The target was a 2'-5' RNA ligase family protein from Roseobacteraceae, possibly a single domain of it.

Target sequence: MIVTLGFDARSFARLDAERQALFPDRGYRLPAHLTLFHHLPGARQDLVQSRLAVLAARTRPPRLAFSGIREIGGGQGSAYAVRSPALLRLRADLARLWAPWLTRQDRRAFRPHITVQNKVPHEEGRAAREALLSRFVPFRGTGTALILCHYRGGPWERAGEWPFGAP

The binder was a nanobody of 121 residues, numbered here sequentially along the chain.

Starting sequence: QVQLQESGGGLVQPGGSLRLSCAASGREENIPSESWFRQAPGKEREFVATAIGEFDFTFYADSVQGRFTVSRDNAKNTVYLQMNSLKPEDTAVYYCAIRQKVPGGGREMYWGQGTQVTVSS

Here is the predicted structure of the unmutated complex.
Amino acid sequence: MIVTLGFDARSFARLDAERQALFPDRGYRLPAHLTLFHHLPGARQDLVQSRLAVLAARTRPPRLAFSGIREIGGGQGSAYAVRSPALLRLRADLARLWAPWLTRQDRRAFRPHITVQNKVPHEEGRAAREALLSRFVPFRGTGTALILCHYRGGPWERAGEWPFGAP
Amino acid sequence: QVQLQESGGGLVQPGGSLRLSCAASGREENIPSESWFRQAPGKEREFVATAIGEFDFTFYADSVQGRFTVSRDNAKNTVYLQMNSLKPEDTAVYYCAIRQKVPGGGREMYWGQGTQVTVSS
């Protein structure tokens, strides 16, 4: 199971348009997303859903700062770096709760980001990243929900969405 | 179904110019990116240029930066590659490609058949 952060429609539309323009065709293609956990055990779905529901209801929508362009994939791609102290705290609380279930990938330091390109030849990746950097202006957004998805070998299948509490 | 046809290739002397065209048919509106790649004999296909969105975002391989320019005419569904100050190492088959959104989310990449550019020394 995968947990992502839903975010405001304006930020999504911008980032998804860039992802659709830049990401190579590698079979099924995903929309822009901010991943919190990549691999949670499917056998724990009821517990995960219950905790996401309780946490989201008690959490104000986190503010997001899209603060820069980050190299990923050893130079084969780019992501928008996201700064959000509230999101870091929310992710840390869930990581402590789910610690026995976390894979190595999900135990690493959480660095929120939204990938717009990966797995292209290095020269293409570098050129795209330089262009992204040259036009980059920091902008702000808002987290809207916690989202649970299943991976089924293709598109992510949405299993639930829990909006954050009132601001 | 999207179909792409490149044209404008040919034989040119070093220092000369060519303009390649890529005409698209059957494509959906709001294509998010259009790209040029090239492949010389015995070499892997390499990135040349990408244009994203109408007029806002273009990037180039280092080997062509400052000499090649990508542009588009959305009314004609055509992408252009203006190639100036051509060099023998630019000799290749040039391919245009587009990444188009498909129903159900995601995108597919469509390729043209290629057009030969020969820069003779």
């Amino acid at each position: 199971m995968i947990v992502t952060l839903g975010f405001d429609a304006r930020s999504f539309a911008r980032l998804d348009a860039e992802r659709q323009a830049l990401f190579p065709d590698r079979g099924y293609r995903l929309p822009a997303h901010l991943t919190l956990f990549h691999h949670l055990p499917g056998a724990r779905q009821d517990l995960v859903q219950s905790r996401l529901a309780v946490l989201a209801a008690r959490t104000r929508p986190p503010r997001l700062a899209f603060s820069g362009i980050r190299e990923i994939g050893g130079g084969q791609g780019s992501a928008y770096a996201v700064r959000s102290p509230a999101l870091l705290r929310l992710r840390a609380d869930l990581a402590r709760l789910w610690a026995p279930w976390l894979t190595r990938q999900d135990r690493r330091a959480f660095r929120p980001h939204i990938t717009v390109q990966n797995k292209v030849p290095h020269e293409e990746g570098r050129a795209a990243r330089e262009a992204l950097l040259s036009r980059f202006v920091p902008f702000r957004g808002t987290g809207t929900a916690l989202i649970l998805c299943h991976y089924r070998g293709g598109p992510w299948e949405r299993a639930g969405e829990w909006p954050f509490g009132a601001p | 179904q999207v179909q792409l046809q490149e044209s404008g290739g040919g034989l040119v002397q070093p220092g000369g110019s060519l303009r390649l065209s890529c005409a698209a048919s059957g494509r959906e509106e709001n294509i998010p990116s259009e790209s040029w790649f090239r492949q010389a004999p015995g070499k892997e296909r390499e990135f040349v240029a990408t244009a994203i969105g109408e007029f806002d975002f273009t990037f180039y391989a280092d080997s062509v930066q400052g000499r090649f320019t990508v542009s588009r005419d959305n009314a004609k569904n055509t992408v252009y590659l203006q190639m100036n100050s051509l060099k023998p190492e630019d000799t290749a088959v040039y391919y245009c490609a587009i990444r188009q959104k498909v129903p159900g989310g995601g995108r597919e990449m469509y390729w043209g058949q290629g057009t030969q550019v020969t820069v003779s020394s």

The site joined two parts of the target: a stretch from Arg19 to Arg29 that passed from helix into loop, and a helical face from Glu123 to Arg135. Every structure and effect below was computed, and none was confirmed by experiment.

At the start, the binder's CDR1 and Ile52 lay against the helical turn around target Ala21, and its CDR3 reached toward the loop. Its Phe57 and Phe59 covered the helical face, with framework residues alongside. Each step edited the working design, the best so far, and was compared with it.

In step 1, S33P/F59L/R107I was predicted to reduce affinity sharply. The variant could not be placed reliably on the target, so only the old contacts offered clues. Binder Ser33 had hydrogen-bonded to the backbone of target Ala21, Phe59 had covered target Leu22, Ala127, Ala128 and Ala131, and Arg107 had rested against target Gln20 and Arg29. Proline cannot donate a hydrogen bond, and leucine offers less surface than phenylalanine.

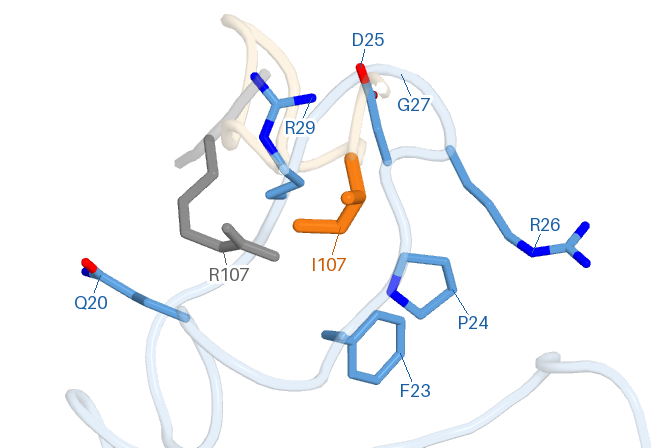
R107I is laid onto the earlier pose near target Gln20, Asp25 and Arg29, with the old side chain gray, the new one orange and target residues blue. These views use one predicted model apiece and draw its polar contacts as dashes; some don't hold up in repeat predictions, and the text doesn't count them.

The step 2 variant, P32N/F59Y/G106L, was expected to bind more weakly than the working design. Its position on the target was uncertain. Binder Pro32 had sat against target Gln20 and Ala21, while Gly106 had only grazed target Arg29. Tyrosine at 59 added a hydroxyl, which may have suited the nonpolar leucine and alanine patch poorly.

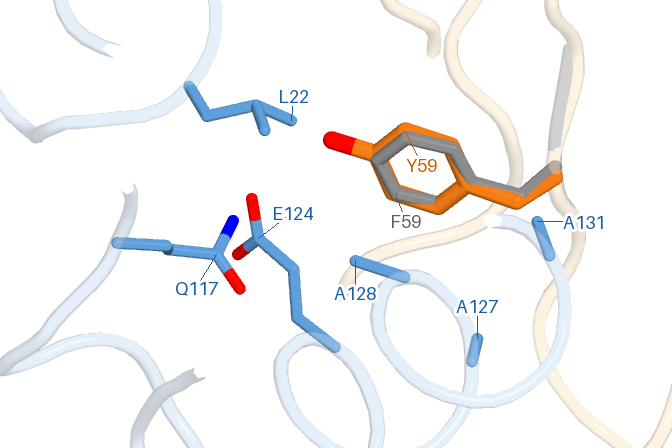
F59Y is shown with target Leu22, Ala127, Ala128 and Ala131.

In step 3, the complex bearing I52V/R99K/G105F was predicted to be much tighter. In CDR3, Phe105 lay against target Leu30 and Pro31, where glycine had made no steady contact. Lys99 gave up arginine's salt bridge to target Glu124 and hydrogen-bonded to the backbone of Ala21 and Phe23. The shorter Val52 kept target Ala21 but lost Leu22.

Elsewhere, binder Arg107 gained a hydrogen bond to the backbone of target Pro24, though it also approached the like-charged Arg19. Binder Phe47 reached target Ala127, and binder Ala61 left Glu123. New nonpolar contact and backbone bonding plausibly outweighed the losses, although no edit could be credited alone. This variant became the working design.

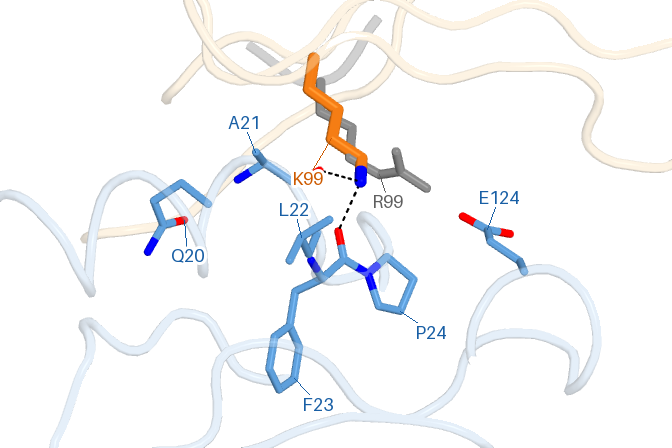
R99K is shown with target Ala21, Phe23 and Glu124.

For D56Q/F105L/M109H, in step 4, the computed affinity declined steeply. No dependable binding geometry emerged. The edits removed the aromatic ring from target Leu30 and Pro31, replaced the methionine resting on target Asp25, and neutralized an aspartate that had brushed target Arg135. Leucine may have covered the nonpolar pair less well.

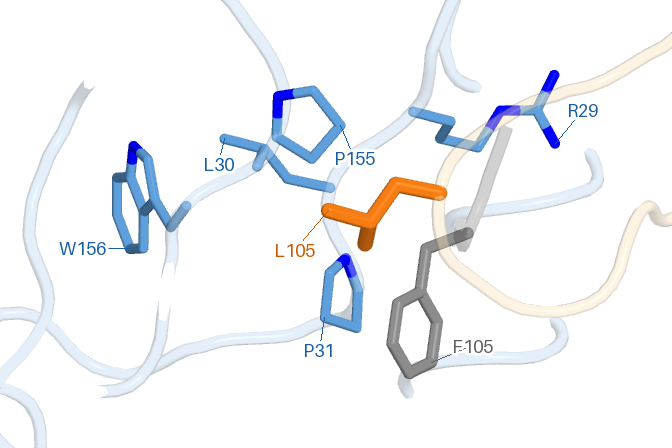
F105L is shown with target Arg29, Leu30 and Pro31.

Step 5, F59M/V102W/F105Y, was classed as strongly affinity-reducing in the prediction. The model did not settle on a placement. Binder Val102 had had no steady partner, but both phenylalanines had covered nonpolar target surface. Methionine exchanged a flat, rigid ring for a flexible chain, and tyrosine added polarity, so either could have loosened the fit.

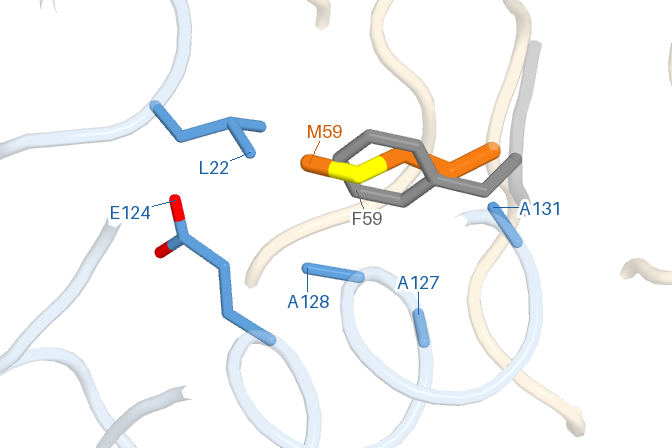
F59M is shown with target Leu22, Ala127, Ala128 and Ala131.

With P32L/R107Q installed in step 6, the nanobody was predicted to be an inferior binder. Leu32 kept proline's contacts with target Gln20 and Ala21. Arg107, however, had hydrogen-bonded to target Gln20 and the backbone of Pro24 and Tyr28, whereas the shorter, neutral glutamine only skimmed the loop. Binder Lys99 gained a bond to the Gln20 backbone, but Val52, Phe105 and Met109 each lost contact area. Arginine's reach and many hydrogen-bond donors were probably missed.

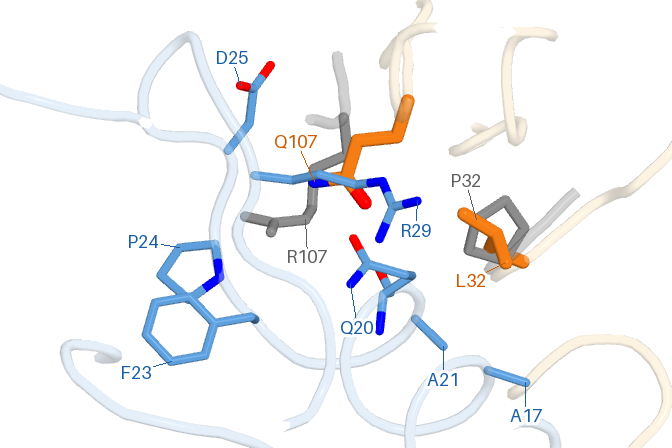
R107Q and P32L are shown with target Gln20, Ala21, Pro24 and Asp25.

In step 7, F59W/P103D/F105Y was predicted to reduce affinity greatly. The resulting complex was too uncertain to read. Binder Pro103 had made no steady contact, though replacing it may have relaxed CDR3. Position 59 had now carried leucine, tyrosine, methionine and tryptophan in unsuccessful variants, suggesting a close match between phenylalanine and its patch, although other edits always came along.

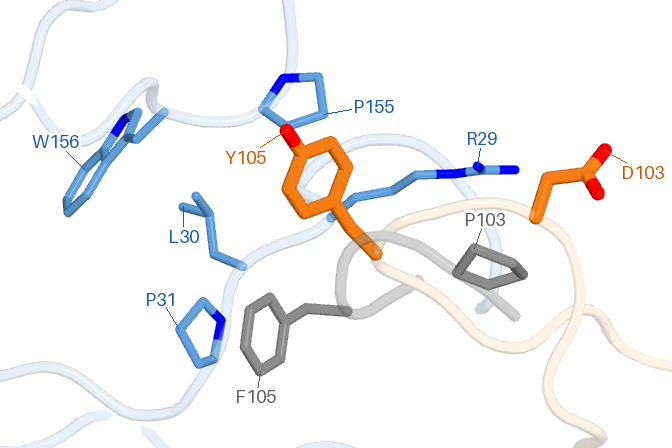
F105Y and P103D are laid onto the earlier pose near target Arg29, Leu30 and Pro31.

The step 8 variant, S33G/K101A/R107F, was expected to bind far more weakly. Gly33 lost serine's hydrogen bond to target Ala21, and Ala101 scarcely reached target Gln20, against which lysine had lain. Phe107 rested on target Pro24, Asp25 and Arg29 but made none of arginine's hydrogen bonds, and binder Phe105 slipped off Pro31. Nonpolar contact apparently could not replace the polar bonding.

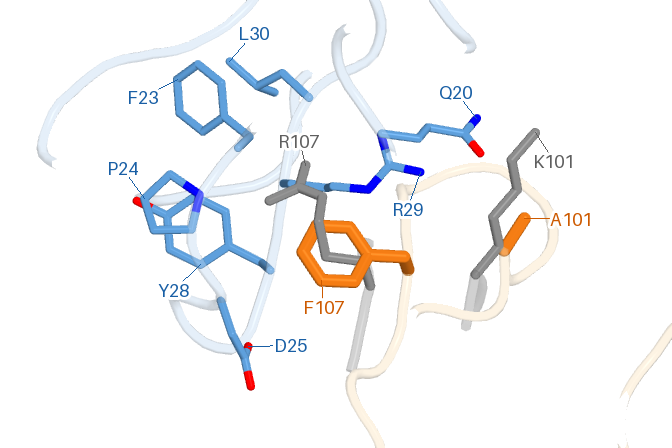
R107F and K101A are shown with target Gln20, Pro24, Asp25 and Arg29.

In step 9, the complex bearing F57N/G104F/F105M was modelled as much looser. Its arrangement could not be established. Binder Phe57 had covered target Ala131, Leu132 and Arg135, a surface that small, polar asparagine would probably cover poorly. In CDR3, a ring replaced the glycine beside target Arg29, while the ring on Leu30 and Pro31 was removed.

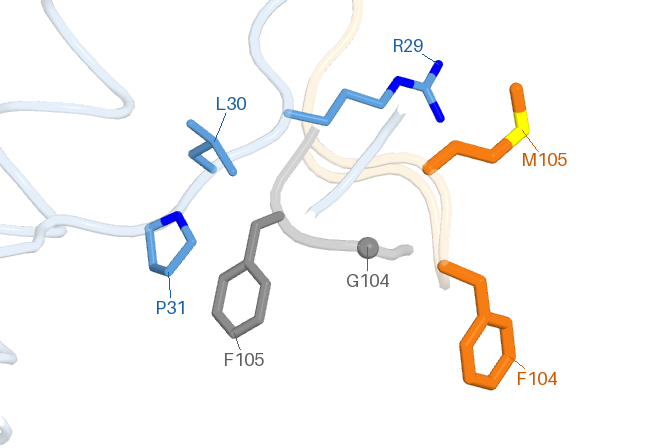
F105M and G104F are laid onto the earlier pose near target Arg29, Leu30 and Pro31.

For K99P/V102A, in step 10, the predicted affinity fell a long way. There was no trustworthy model of the bound state. Binder Val102 had lacked a steady contact, so suspicion fell on proline, which could not repeat lysine's bonds to the backbone of target Ala21 and Phe23 and may have distorted the base of CDR3.

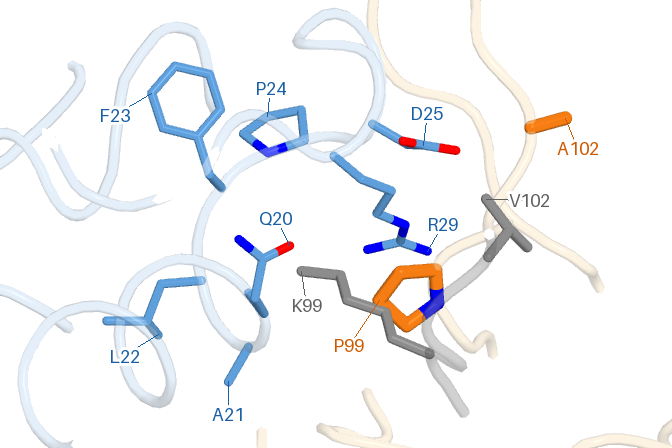
K99P and V102A are shown with target Ala21, Phe23 and Pro24.

Step 11, P32L/M109T, was classed as affinity-reducing in the prediction. Leu32 again met target Gln20 and Ala21, and Thr109 hydrogen-bonded to target Asp25, which methionine had merely rested on. Binder Arg107 gained a salt bridge to Asp25 and a backbone bond to Arg29, trading a like-charged neighbor at Arg19 for one at Arg29. Yet binder Ser33 and Val52 no longer fitted snugly against target Ala21. Val52 had also withdrawn in step 6, so leucine at 32 may have unsettled this corner.

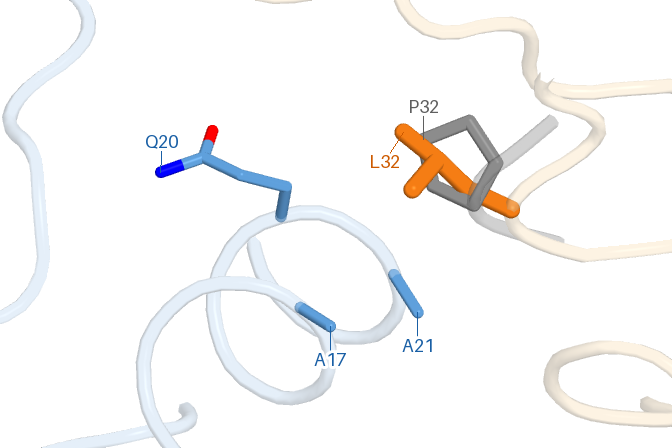
P32L is shown with target Ala17, Gln20 and Ala21.

With D56Q/R107Y installed in step 12, the nanobody was predicted to be a far poorer binder. It found no convincing position on the target. Tyrosine has just one hydroxyl with which to replace arginine's bonds to target Gln20 and the loop backbone. The loss of binder Asp56's negative charge near target Arg135 may also have contributed.

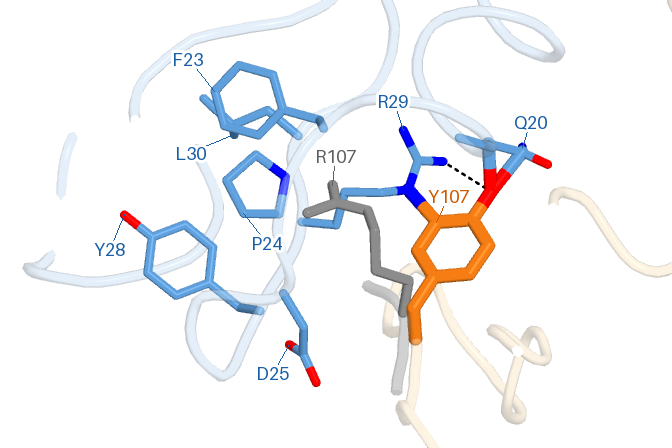
R107Y is shown with target Gln20, Pro24, Asp25 and Tyr28.

In step 13, F57Y/F105I/M109L was predicted to reduce affinity. Tyr57 hydrogen-bonded to target Glu18 and kept Ala131 and Arg135, but lost Leu132. Ile105 left target Leu30 and Pro31 and only brushed Arg29. Leu109 stayed on target Asp25 and added a backbone bond, while binder Phe55 reached target Ala17 and Glu18. These gains seemingly failed to offset the lost nonpolar contacts and the loss of Arg107's bonds to the backbone of target Pro24 and Tyr28.

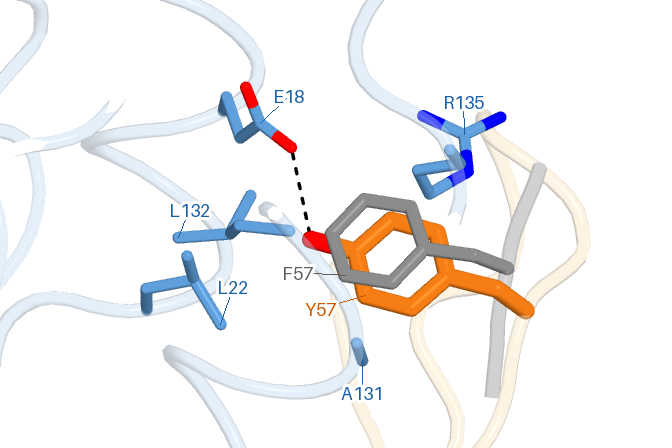
F57Y is shown with target Glu18, Ala131, Leu132 and Arg135.

The step 14 variant, D56W/F57E/K99M, was expected to show much weaker binding. Its docking was unresolved. Glutamate brought charge to the position that had covered target Ala131 and Leu132, and tryptophan added bulk next to it. Methionine, like proline earlier, lacked the amino group for bonding to the backbone of target Ala21 and Phe23.

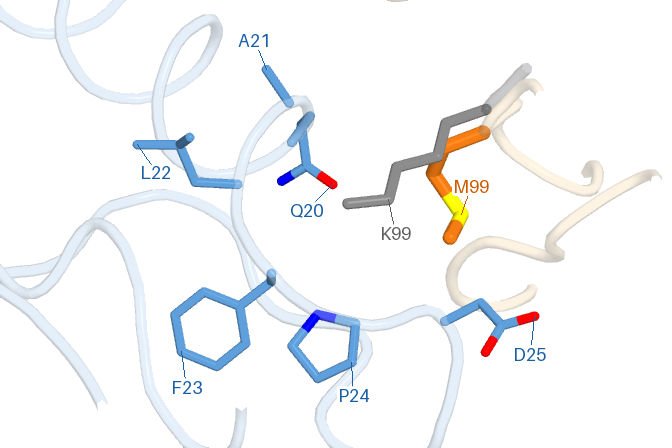
K99M is laid onto the earlier pose near target Ala21, Leu22 and Phe23.

In step 15, the complex bearing E108R/M109T was predicted to be tighter. Thr109 hydrogen-bonded to target Asp25, with a backbone bond as well. Arg108 hardly touched Asp25, just as glutamate had, but reversing the charge may have eased repulsion. Binder Arg107 gained bonds to the backbone of target Gln20 and Phe23, while Lys99 lost its backbone bonds and Phe105 left Pro31.

M109T had also appeared in the unsuccessful step 11, so its partner edit evidently mattered, and neither edit here was tested alone. This variant became the working design.

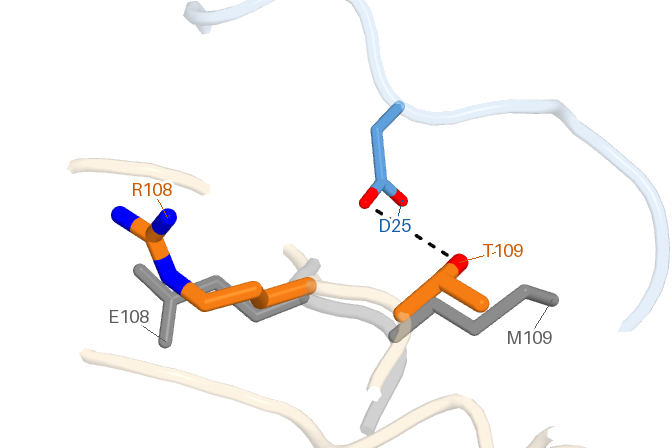
M109T and E108R are shown with target Asp25.

For S33W/R108K, in step 16, the computed affinity declined sharply. Trp33 kept serine's contact and hydrogen bond with target Ala21, and Lys108 remained marginal to Asp25. However, binder Pro32 came away from target Gln20 and Ala21, and Arg107 lost a hydrogen bond to Gln20. Binder Phe55 picked up target Ala17, Glu18 and Arg135, suggesting that the large indole shifted the binder on its site.

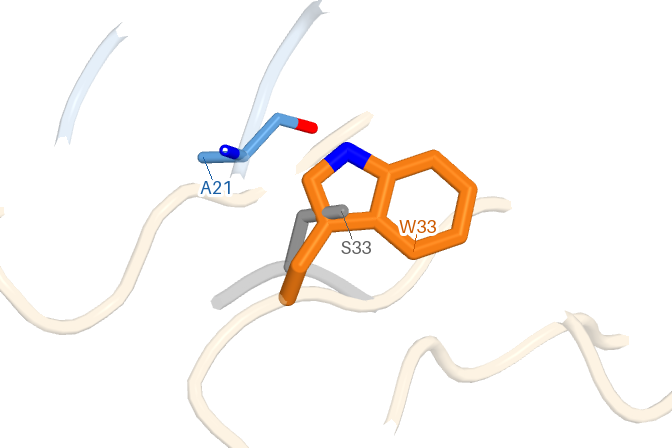
S33W is shown with target Ala21.

The best design overall came from step 15 and carried I52V/R99K/G105F/E108R/M109T. It had a confidently modelled interface and was predicted to bind far better than the start.

Final sequence: QVQLQESGGGLVQPGGSLRLSCAASGREENIPSESWFRQAPGKEREFVATAVGEFDFTFYADSVQGRFTVSRDNAKNTVYLQMNSLKPEDTAVYYCAIKQKVPGFGRRTYWGQGTQVTVSS

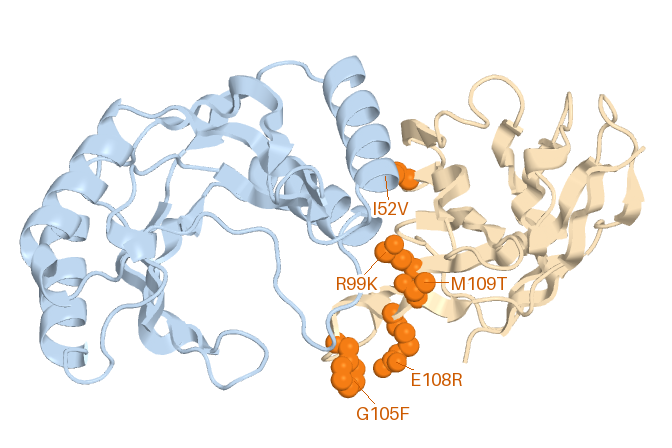
The final complex is shown with the target pale blue, the binder pale orange and the side chains that differ from the start as orange spheres.

On the target's helical face, the predictions favored phenylalanines at binder positions 57 and 59, covering Leu22, Ala127, Ala128, Ala131 and Leu132. Binder Phe47 lay alongside, and binder Asp62 formed a salt bridge with target Arg126. Around target Ala21, they favored compact residues: Pro32, a hydrogen-bonding Ser33 and Val52.

Along the target's loop, they favored hydrogen-bond donors, with Arg107 addressing Gln20 and the exposed backbone and Thr109 addressing Asp25, next to a positive Arg108. Lys99 and Phe105 arrived with the largest gain, and every variant replacing them fared worse, although neither was among the final model's main contacts.

The predictions argued against added bulk at 32 or 33, any of the tested departures from phenylalanine at 57, 59 or 105, and uncharged side chains at 99 or 107. Because edits always came in groups, these preferences remained inferences from combinations.